# A nanobody meets a CheX-like domain

Our target is a chemotaxis phosphatase CheX-like domain-containing protein from Thermodesulfobacteriota: MRISMEELKSLVHSKVTETLEETLENMAFISIEECSKEEASELEQDFLGVNLLVTEPALFEIHLNISKELLFQLAENMYAMDRDELDEQLIKDLLAEILNTSAGLFMTAILPPEKHFTLGLPELTDGISNNNDDAELKFYYIAEDCPLTVEIMAADTDSLKSLFNN

Our starting binder is a 118-residue nanobody: QVQLVESGGGLVQAGGSLRLSCVVSGSTSGNYRMGWYRQAPGKQRELVAAINSGGRTKYVDSVKGRFTISKDNAKKTVYLQMNSLKPEDTADYFCNLFSTSRNYGTVWGQGTQVTVSS

In silico complex, binder last:
Amino acid sequence: MRISMEELKSLVHSKVTETLEETLENMAFISIEECSKEEASELEQDFLGVNLLVTEPALFEIHLNISKELLFQLAENMYAMDRDELDEQLIKDLLAEILNTSAGLFMTAILPPEKHFTLGLPELTDGISNNNDDAELKFYYIAEDCPLTVEIMAADTDSLKSLFNN
Amino acid sequence: QVQLVESGGGLVQAGGSLRLSCVVSGSTSGNYRMGWYRQAPGKQRELVAAINSGGRTKYVDSVKGRFTISKDNAKKTVYLQMNSLKPEDTADYFCNLFSTSRNYGTVWGQGTQVTVSS
Repeated sequence: MRISMEELKSLVHSKVTETLEETLENMAFISIEECSKEEASELEQDFLGVNLLVTEPALFEIHLNISKELLFQLAENMYAMDRDELDEQLIKDLLAEILNTSAGLFMTAILPPEKHFTLGLPELTDGISNNNDDAELKFYYIAEDCPLTVEIMAADTDSLKSLFNN
Repeated sequence: QVQLVESGGGLVQAGGSLRLSCVVSGSTSGNYRMGWYRQAPGKQRELVAAINSGGRTKYVDSVKGRFTISKDNAKKTVYLQMNSLKPEDTADYFCNLFSTSRNYGTVWGQGTQVTVSS
């Protein structure tokens, strides 16, 4: 059974939200809320980013952009450290870990239990400055009054749709 | 393959104490968070206490000041010290582990029953 782009967006949005919430709540005891692009744009836009390529069973990328302030709060909770004890490399390592964990949970949630998947290494970026705000599979969240976004990018959405066809 | 084994449950009178243990077997590399959840008959499973890799803890309001979660990394064991027990603490208690490494997701133990008589 072939799903529509609208169905794909709904399924991906639901699974991204579920697994991102699971990641942040378990790692750092922080909850997220879905929001609109407009609501997110009203908040501080100082971001760091990380991207990760999924190569099997389908080829696509997961892009996470996160408020630097939120990332510091996550690190404070995750490591039980004061802000002045955190350094930039630790923050970047945490961001990479968040995406790797979220991506693994996402693939596990959409694939049968025995199905293998392959993740590339996370690649850090400078943040949202190059983001396509009109991307079809871009989702906006708020946590602790700070914004974050997840974008799923695939050159061939039919390949991505196949992950959800039974 | 990560497995969790709970112990220390039982029958205790109100005001008493119990210490639950959760032993982790298998590989647990990376950052992890462990927790205790409970489920009373007819209710949903709820978080009781959690401890993350850095040692930061979280408690549900109803147990704050009475329960203490702790871990012993050398023994791969998480403890829940339950003091001043009340009949409403009666439930099945489950250990849970969330790992940021190889085995993505949450692992649950089989549970241990705690019964607090009035």

Let's look at the site. The target's helices offer acidic Glu22, Glu25 and Glu97, polar Asn26, Asn77 and Thr101, and greasy Met27, Met78 and Leu105. A loop presents Phe29, around which the nanobody's CDR2 gathers.

Numbering is sequential along each chain, with no antibody scheme. Every structure and binding effect here is computed and would need experimental confirmation. Each step mutates the working design, our best so far.

## 1. Asn52Val

In CDR2, Asn52 rests on target Phe29 and hydrogen-bonds to the backbone of target Asn77. For binding, Asn52Val is predicted to be harmful, so we keep asparagine. No reliable pose emerges, but valine cannot make that side-chain bond, which may be the cost.

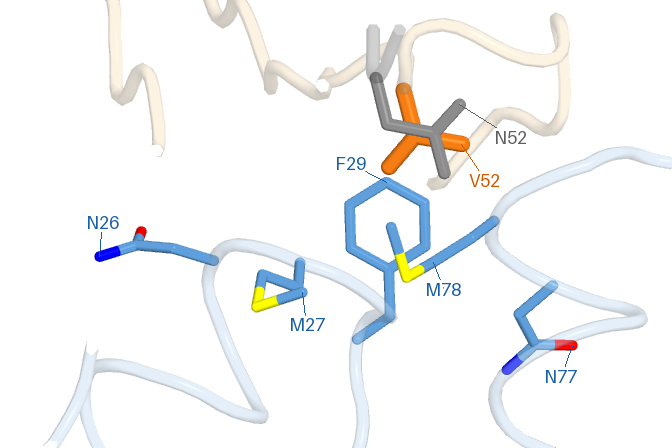
Asn52Val, with the old side chain gray, the new one orange, and target residues, including Phe29 and Asn77, blue. Dashes in these pictures mark polar contacts in a single prediction; the text goes by what most predictions agree on, which may be fewer bonds.

## 2. Arg33Gln/Phe98Arg

Arg33 in CDR1 hydrogen-bonds to target Asn26, while Phe98 in CDR3 lies against target Glu22, Asn26, Thr101 and Leu105. In the model, this pair seems unfavorable to binding, and we drop it. The pose is uncertain, and either mutation could be responsible.

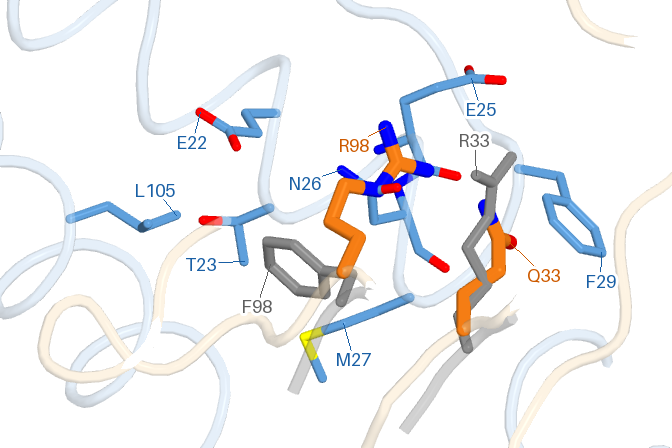
Arg33Gln/Phe98Arg, laid onto the earlier pose, near target Glu22, Asn26 and Leu105.

## 3. Asn31Tyr/Thr100Phe

Asn31 in CDR1 and Thr100 in CDR3 both hydrogen-bond to target Glu97. The first also touches target Met78, the second target Met27 and Thr101. The predicted effect on the binder's hold? Tighter, and we carry both forward.

Tyr31 now meets target Met78 and Tyr79. Phe100 covers target Asn26, Met27 and Met78, keeping a backbone bond to Thr101. Rings against methionines plausibly repay the lost Glu97 bonds, though we cannot divide the credit.

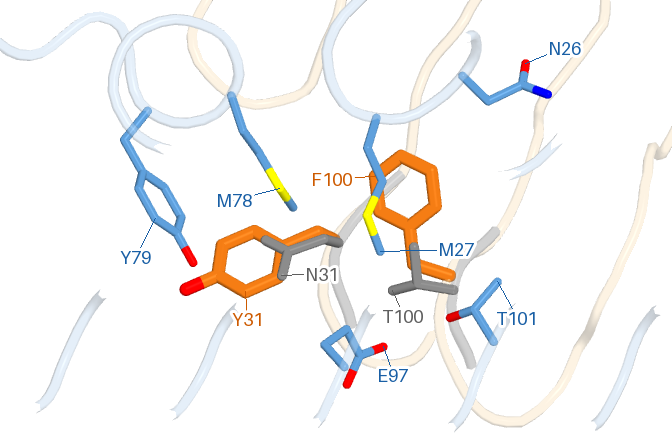
Asn31Tyr/Thr100Phe beside target Met27, Met78, Tyr79 and Glu97.

## 4. Tyr31Asn/Phe98Lys

These mutations remove the binder's rings from target Met78 and Tyr79, and from the patch around Leu105. With them in place, the target is expected to be engaged worse than by the working design, so both rings stay.

Asn31 regains its bond to target Glu97, and Lys98 forms a salt bridge with target Glu22 but leaves Thr101 and Leu105. Binder Arg102 adds hydrogen bonds too. Apparently these polar gains don't repay the lost packing.

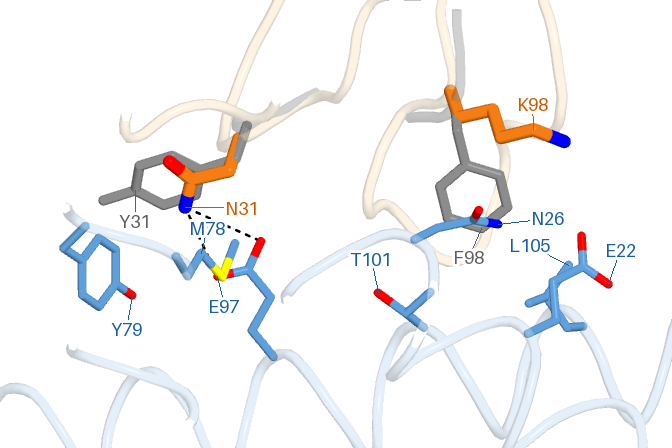
Tyr31Asn/Phe98Lys with target Glu22, Met78, Glu97 and Leu105.

## 5. Arg33His/Gly105Asp

Binder Arg33 bonds to target Asn26, and Gly105 in CDR3 just grazes target Leu105. The binder bearing both mutations is predicted to engage far less tightly than the working design, and we discard it. Without a dependable pose, I can only suggest that aspartate sits poorly beside leucine, or that histidine fits badly.

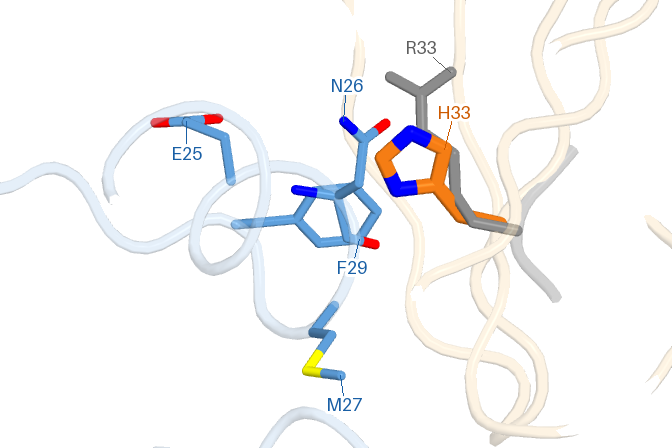
Arg33His, laid onto the earlier pose, near target Glu25, Asn26 and Phe29.

## 6. Thr57Tyr/Phe100Tyr/Tyr104Thr

Thr57 in CDR2 brushes target Phe29. In CDR3, Phe100 covers the target's methionines, while Tyr104 bonds to target Asn100 and touches Thr101, Gly104 and Leu105. My guess, from the prediction, is that this trio greatly weakens binding, so we leave it. No convincing pose results. Burying a hydroxyl at binder position 100 or losing the ring at 104 might contribute.

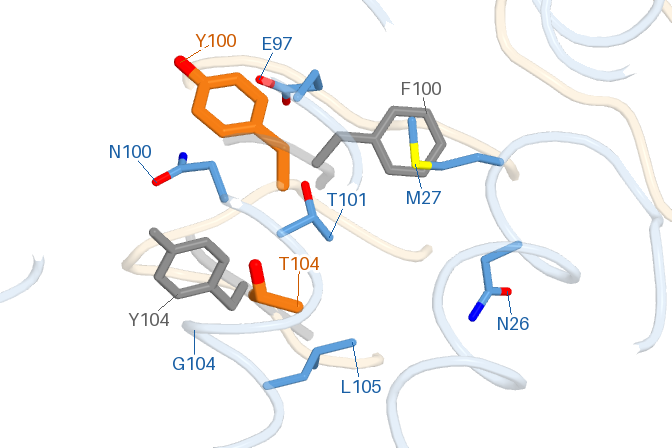
Phe100Tyr/Tyr104Thr near target Met27, Asn100 and Thr101.

## 7. Arg56Lys

Arg56 in CDR2 leans on target Phe29 and Asn77, hydrogen-bonding to the latter. For binding, Arg56Lys is computed to be inconsequential, and the working design stands. Lysine makes the same contacts, so either long, positive side chain seems to serve.

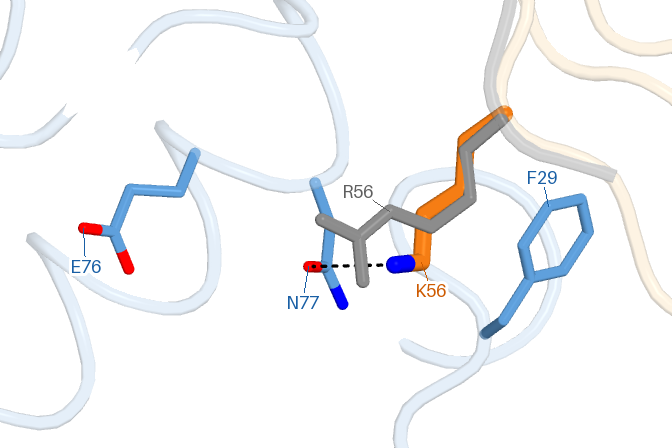
Arg56Lys beside target Phe29, Glu76 and Asn77.

## 8. Arg56Lys/Phe98Trp/Phe100Pro

Now that lysine comes with changes to binder Phe98, lying between target Glu22 and Leu105, and binder Phe100, on the methionines. Placed in the working design, the combination seems favorable to modelled binding. We keep all three.

The pose shifts. Trp98 hydrogen-bonds to target Glu22 and presses against Asn26 and Met27. Pro100 touches only target Thr101, and Lys56 keeps its packing without its hydrogen bond. Binder Tyr31 and Ser53 let go of target Met78, while binder Tyr32 takes up both methionines and bonds to target Glu97.

Since lysine alone made no difference, I suspect the CDR3 pair: tryptophan adds a hydrogen-bond donor, and proline may shape the loop.

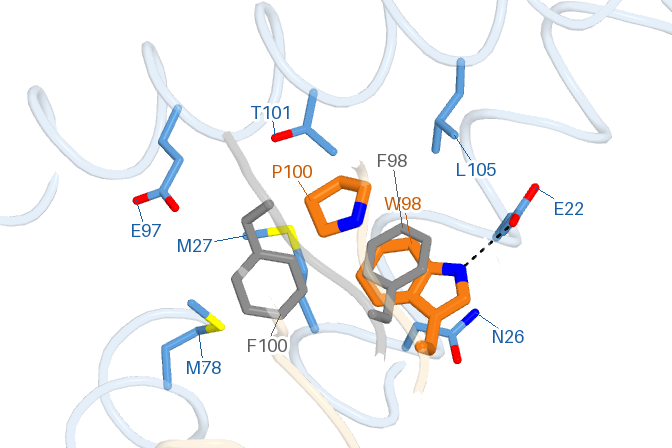
Phe98Trp/Phe100Pro with target Glu22, Asn26, Met27 and Thr101.

## 9. Arg33Thr

Binder Arg33 now forms a salt bridge with target Glu25, bonds to Asn26 and touches Phe29. The computed hold with threonine? Neither tighter nor looser, so arginine stays.

Thr33 still touches target Phe29 and bonds to the Asn26 backbone. Binder Tyr31 picks up target Met27 as binder Tyr32 loses its contacts. That rearrangement may offset the missing salt bridge.

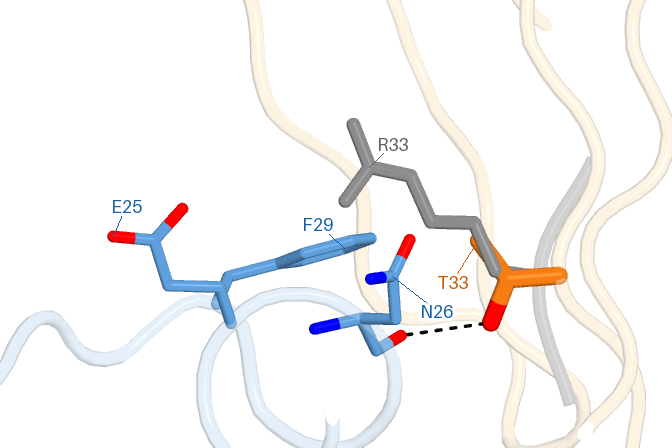
Arg33Thr beside target Glu25, Asn26 and Phe29.

## 10. Pro100Leu

Binder Pro100 sits against target Thr101. With leucine in place, predicted engagement is worse than for the working design, and we retain proline. Leucine touches the same residue, so the contacts don't explain this. Perhaps proline's restricted backbone matters.

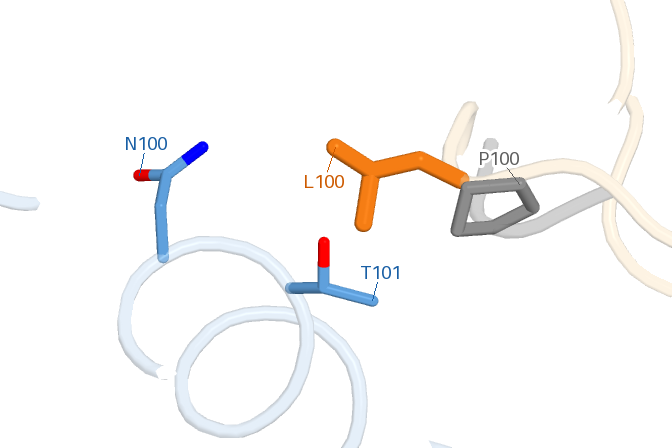
Pro100Leu near target Asn100 and Thr101.

## 11. Arg33Phe/Pro100Leu/Arg102Met

We combine that leucine with mutations at binder Arg33, which holds target Glu25, Asn26 and Phe29, and CDR3's Arg102, which lies on target Phe117. This binder is expected to engage far less tightly than the working design, and we set it aside. It cannot be placed reliably. The loss exceeds leucine's alone, suggesting that one or both arginine replacements add harm.

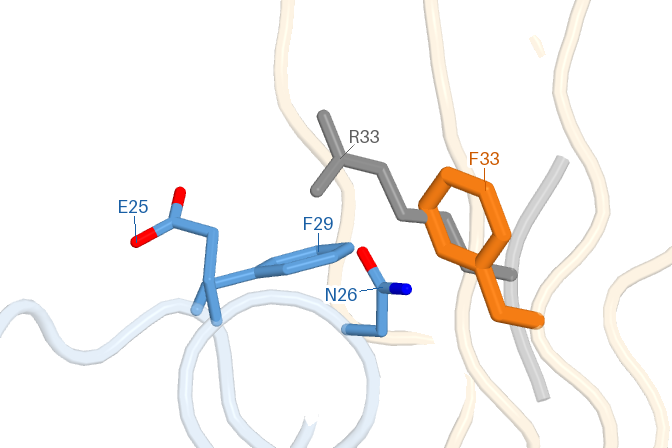
Arg33Phe near target Glu25, Asn26 and Phe29.

## 12. Tyr32Lys/Arg33Tyr/Arg102Gly

The same two arginines change, along with binder Tyr32, the partner of target Met27, Met78 and Glu97. My guess, following the model, is that binding weakens greatly, so we keep none of them. Again the pose is unresolved. Taking a ring off the methionines is one possible cause among several.

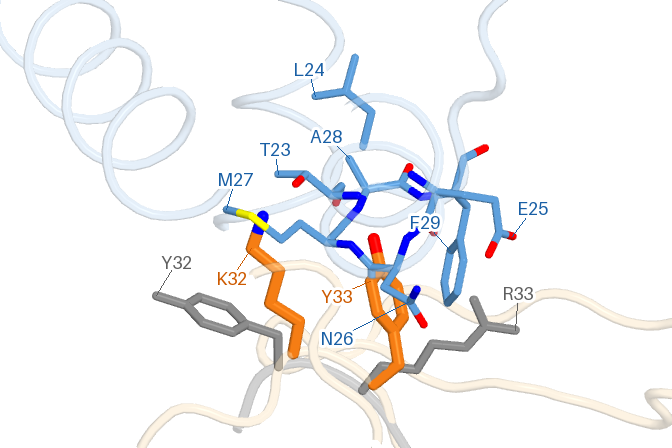
Tyr32Lys/Arg33Tyr, laid onto the earlier pose, near target Glu25, Met27 and Phe29.

## 13. Arg33Gln/Pro100Val

Here we replace the binder's arginine at target Glu25 and Asn26, and its proline at target Thr101. For binding, the pair is predicted to be very harmful, and we drop it.

Gln33 retains only target Phe29, Val100 finds no lasting contact, and binder Arg102 leaves target Phe117. Both loops appear to lose grip, though neither mutation is isolated.

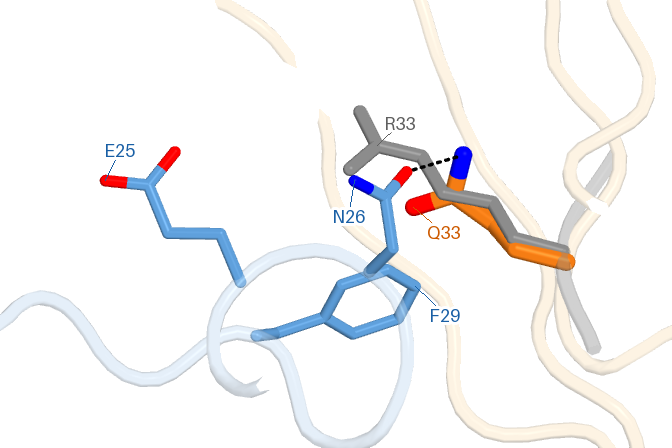
Arg33Gln beside target Glu25, Asn26 and Phe29.

## 14. Asn52Gln

Binder Asn52 now bonds to the target backbone at Met27 and Asn77 while resting on Phe29. Glutamine seems strongly unfavorable to computed binding, so asparagine remains.

Gln52 keeps target Met27 and Phe29 but loses the Asn77 backbone, although binder Lys56 gains a bond to that residue. One extra methylene probably puts the amide out of register.

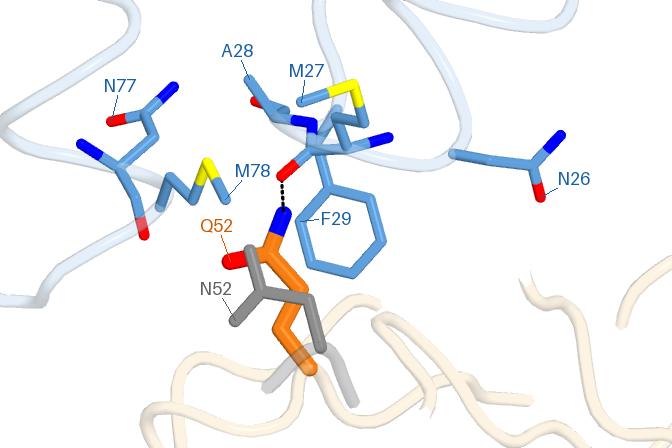
Asn52Gln among target Met27, Phe29 and Asn77.

## 15. Tyr104Ile

In the current pose, CDR3's Tyr104 has no persistent contact with the target. The predicted hold with isoleucine? Tighter, and we adopt it. Isoleucine has no persistent contact either, so the contacts offer no explanation. An indirect effect on the loop is possible.

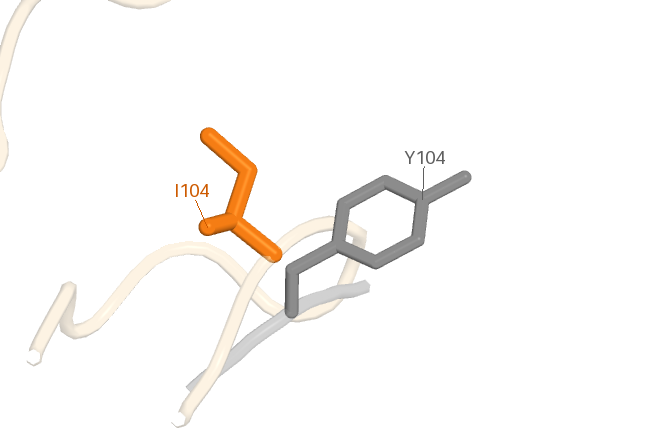
Tyr104Ile, with no target residue close enough to draw.

## 16. Pro100Thr

Binder Pro100, still against target Thr101, returns to its original threonine. With this in place, modelled engagement is worse than for the working design, so we keep proline.

Thr100 adds target Met27, and binder Tyr31 and Trp98 gain packing, but binder Arg102 loses its bond to the backbone of target Lys115. As with leucine, I suspect loop shape matters more than local contact.

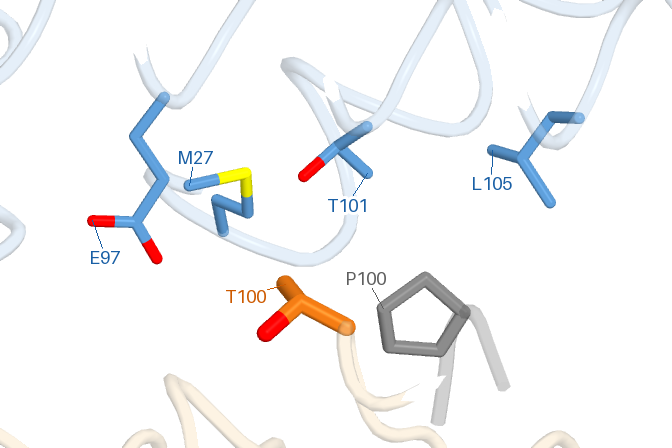
Pro100Thr near target Met27, Glu97, Thr101 and Leu105.

## What this target wants

Our best design carries Asn31Tyr/Arg56Lys/Phe98Trp/Thr100Pro/Tyr104Ile and is predicted to bind far better than the start: QVQLVESGGGLVQAGGSLRLSCVVSGSTSGYYRMGWYRQAPGKQRELVAAINSGGKTKYVDSVKGRFTISKDNAKKTVYLQMNSLKPEDTADYFCNLWSPSRNIGTVWGQGTQVTVSS

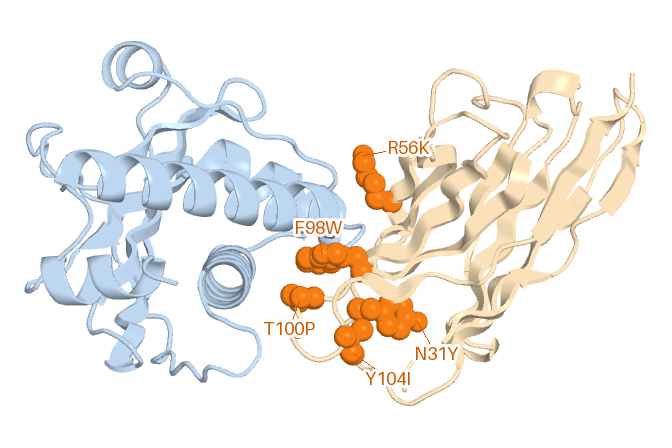
The whole final complex, target pale blue and binder pale orange, with side chains that differ from the start as orange spheres.

The predictions favor surrounding target Phe29 with binder Arg33, Ala50, Asn52, Lys56 and Lys58, with Arg33 and Lys58 also pairing with target Glu25. Position 52 prefers asparagine's short amide, which reaches the target backbone. Position 56 accepts lysine or arginine, and 33 tolerates threonine. Binder Tyr32 supplies a ring for the target's methionines and a bond to Glu97.

In CDR3, they favor tryptophan at 98, against target Glu22, Asn26 and Met27, together with proline at 100 and, for unclear reasons, isoleucine at 104. Binder Arg102 lies on target Thr108 and Phe117 and bonds to the backbone of Pro112 and Lys115.

They argue against valine or glutamine at 52, and against exchanging Pro100 for leucine or threonine. Positive charges at 98 and rings or glutamine at 33 also look risky, though we see those only alongside other mutations.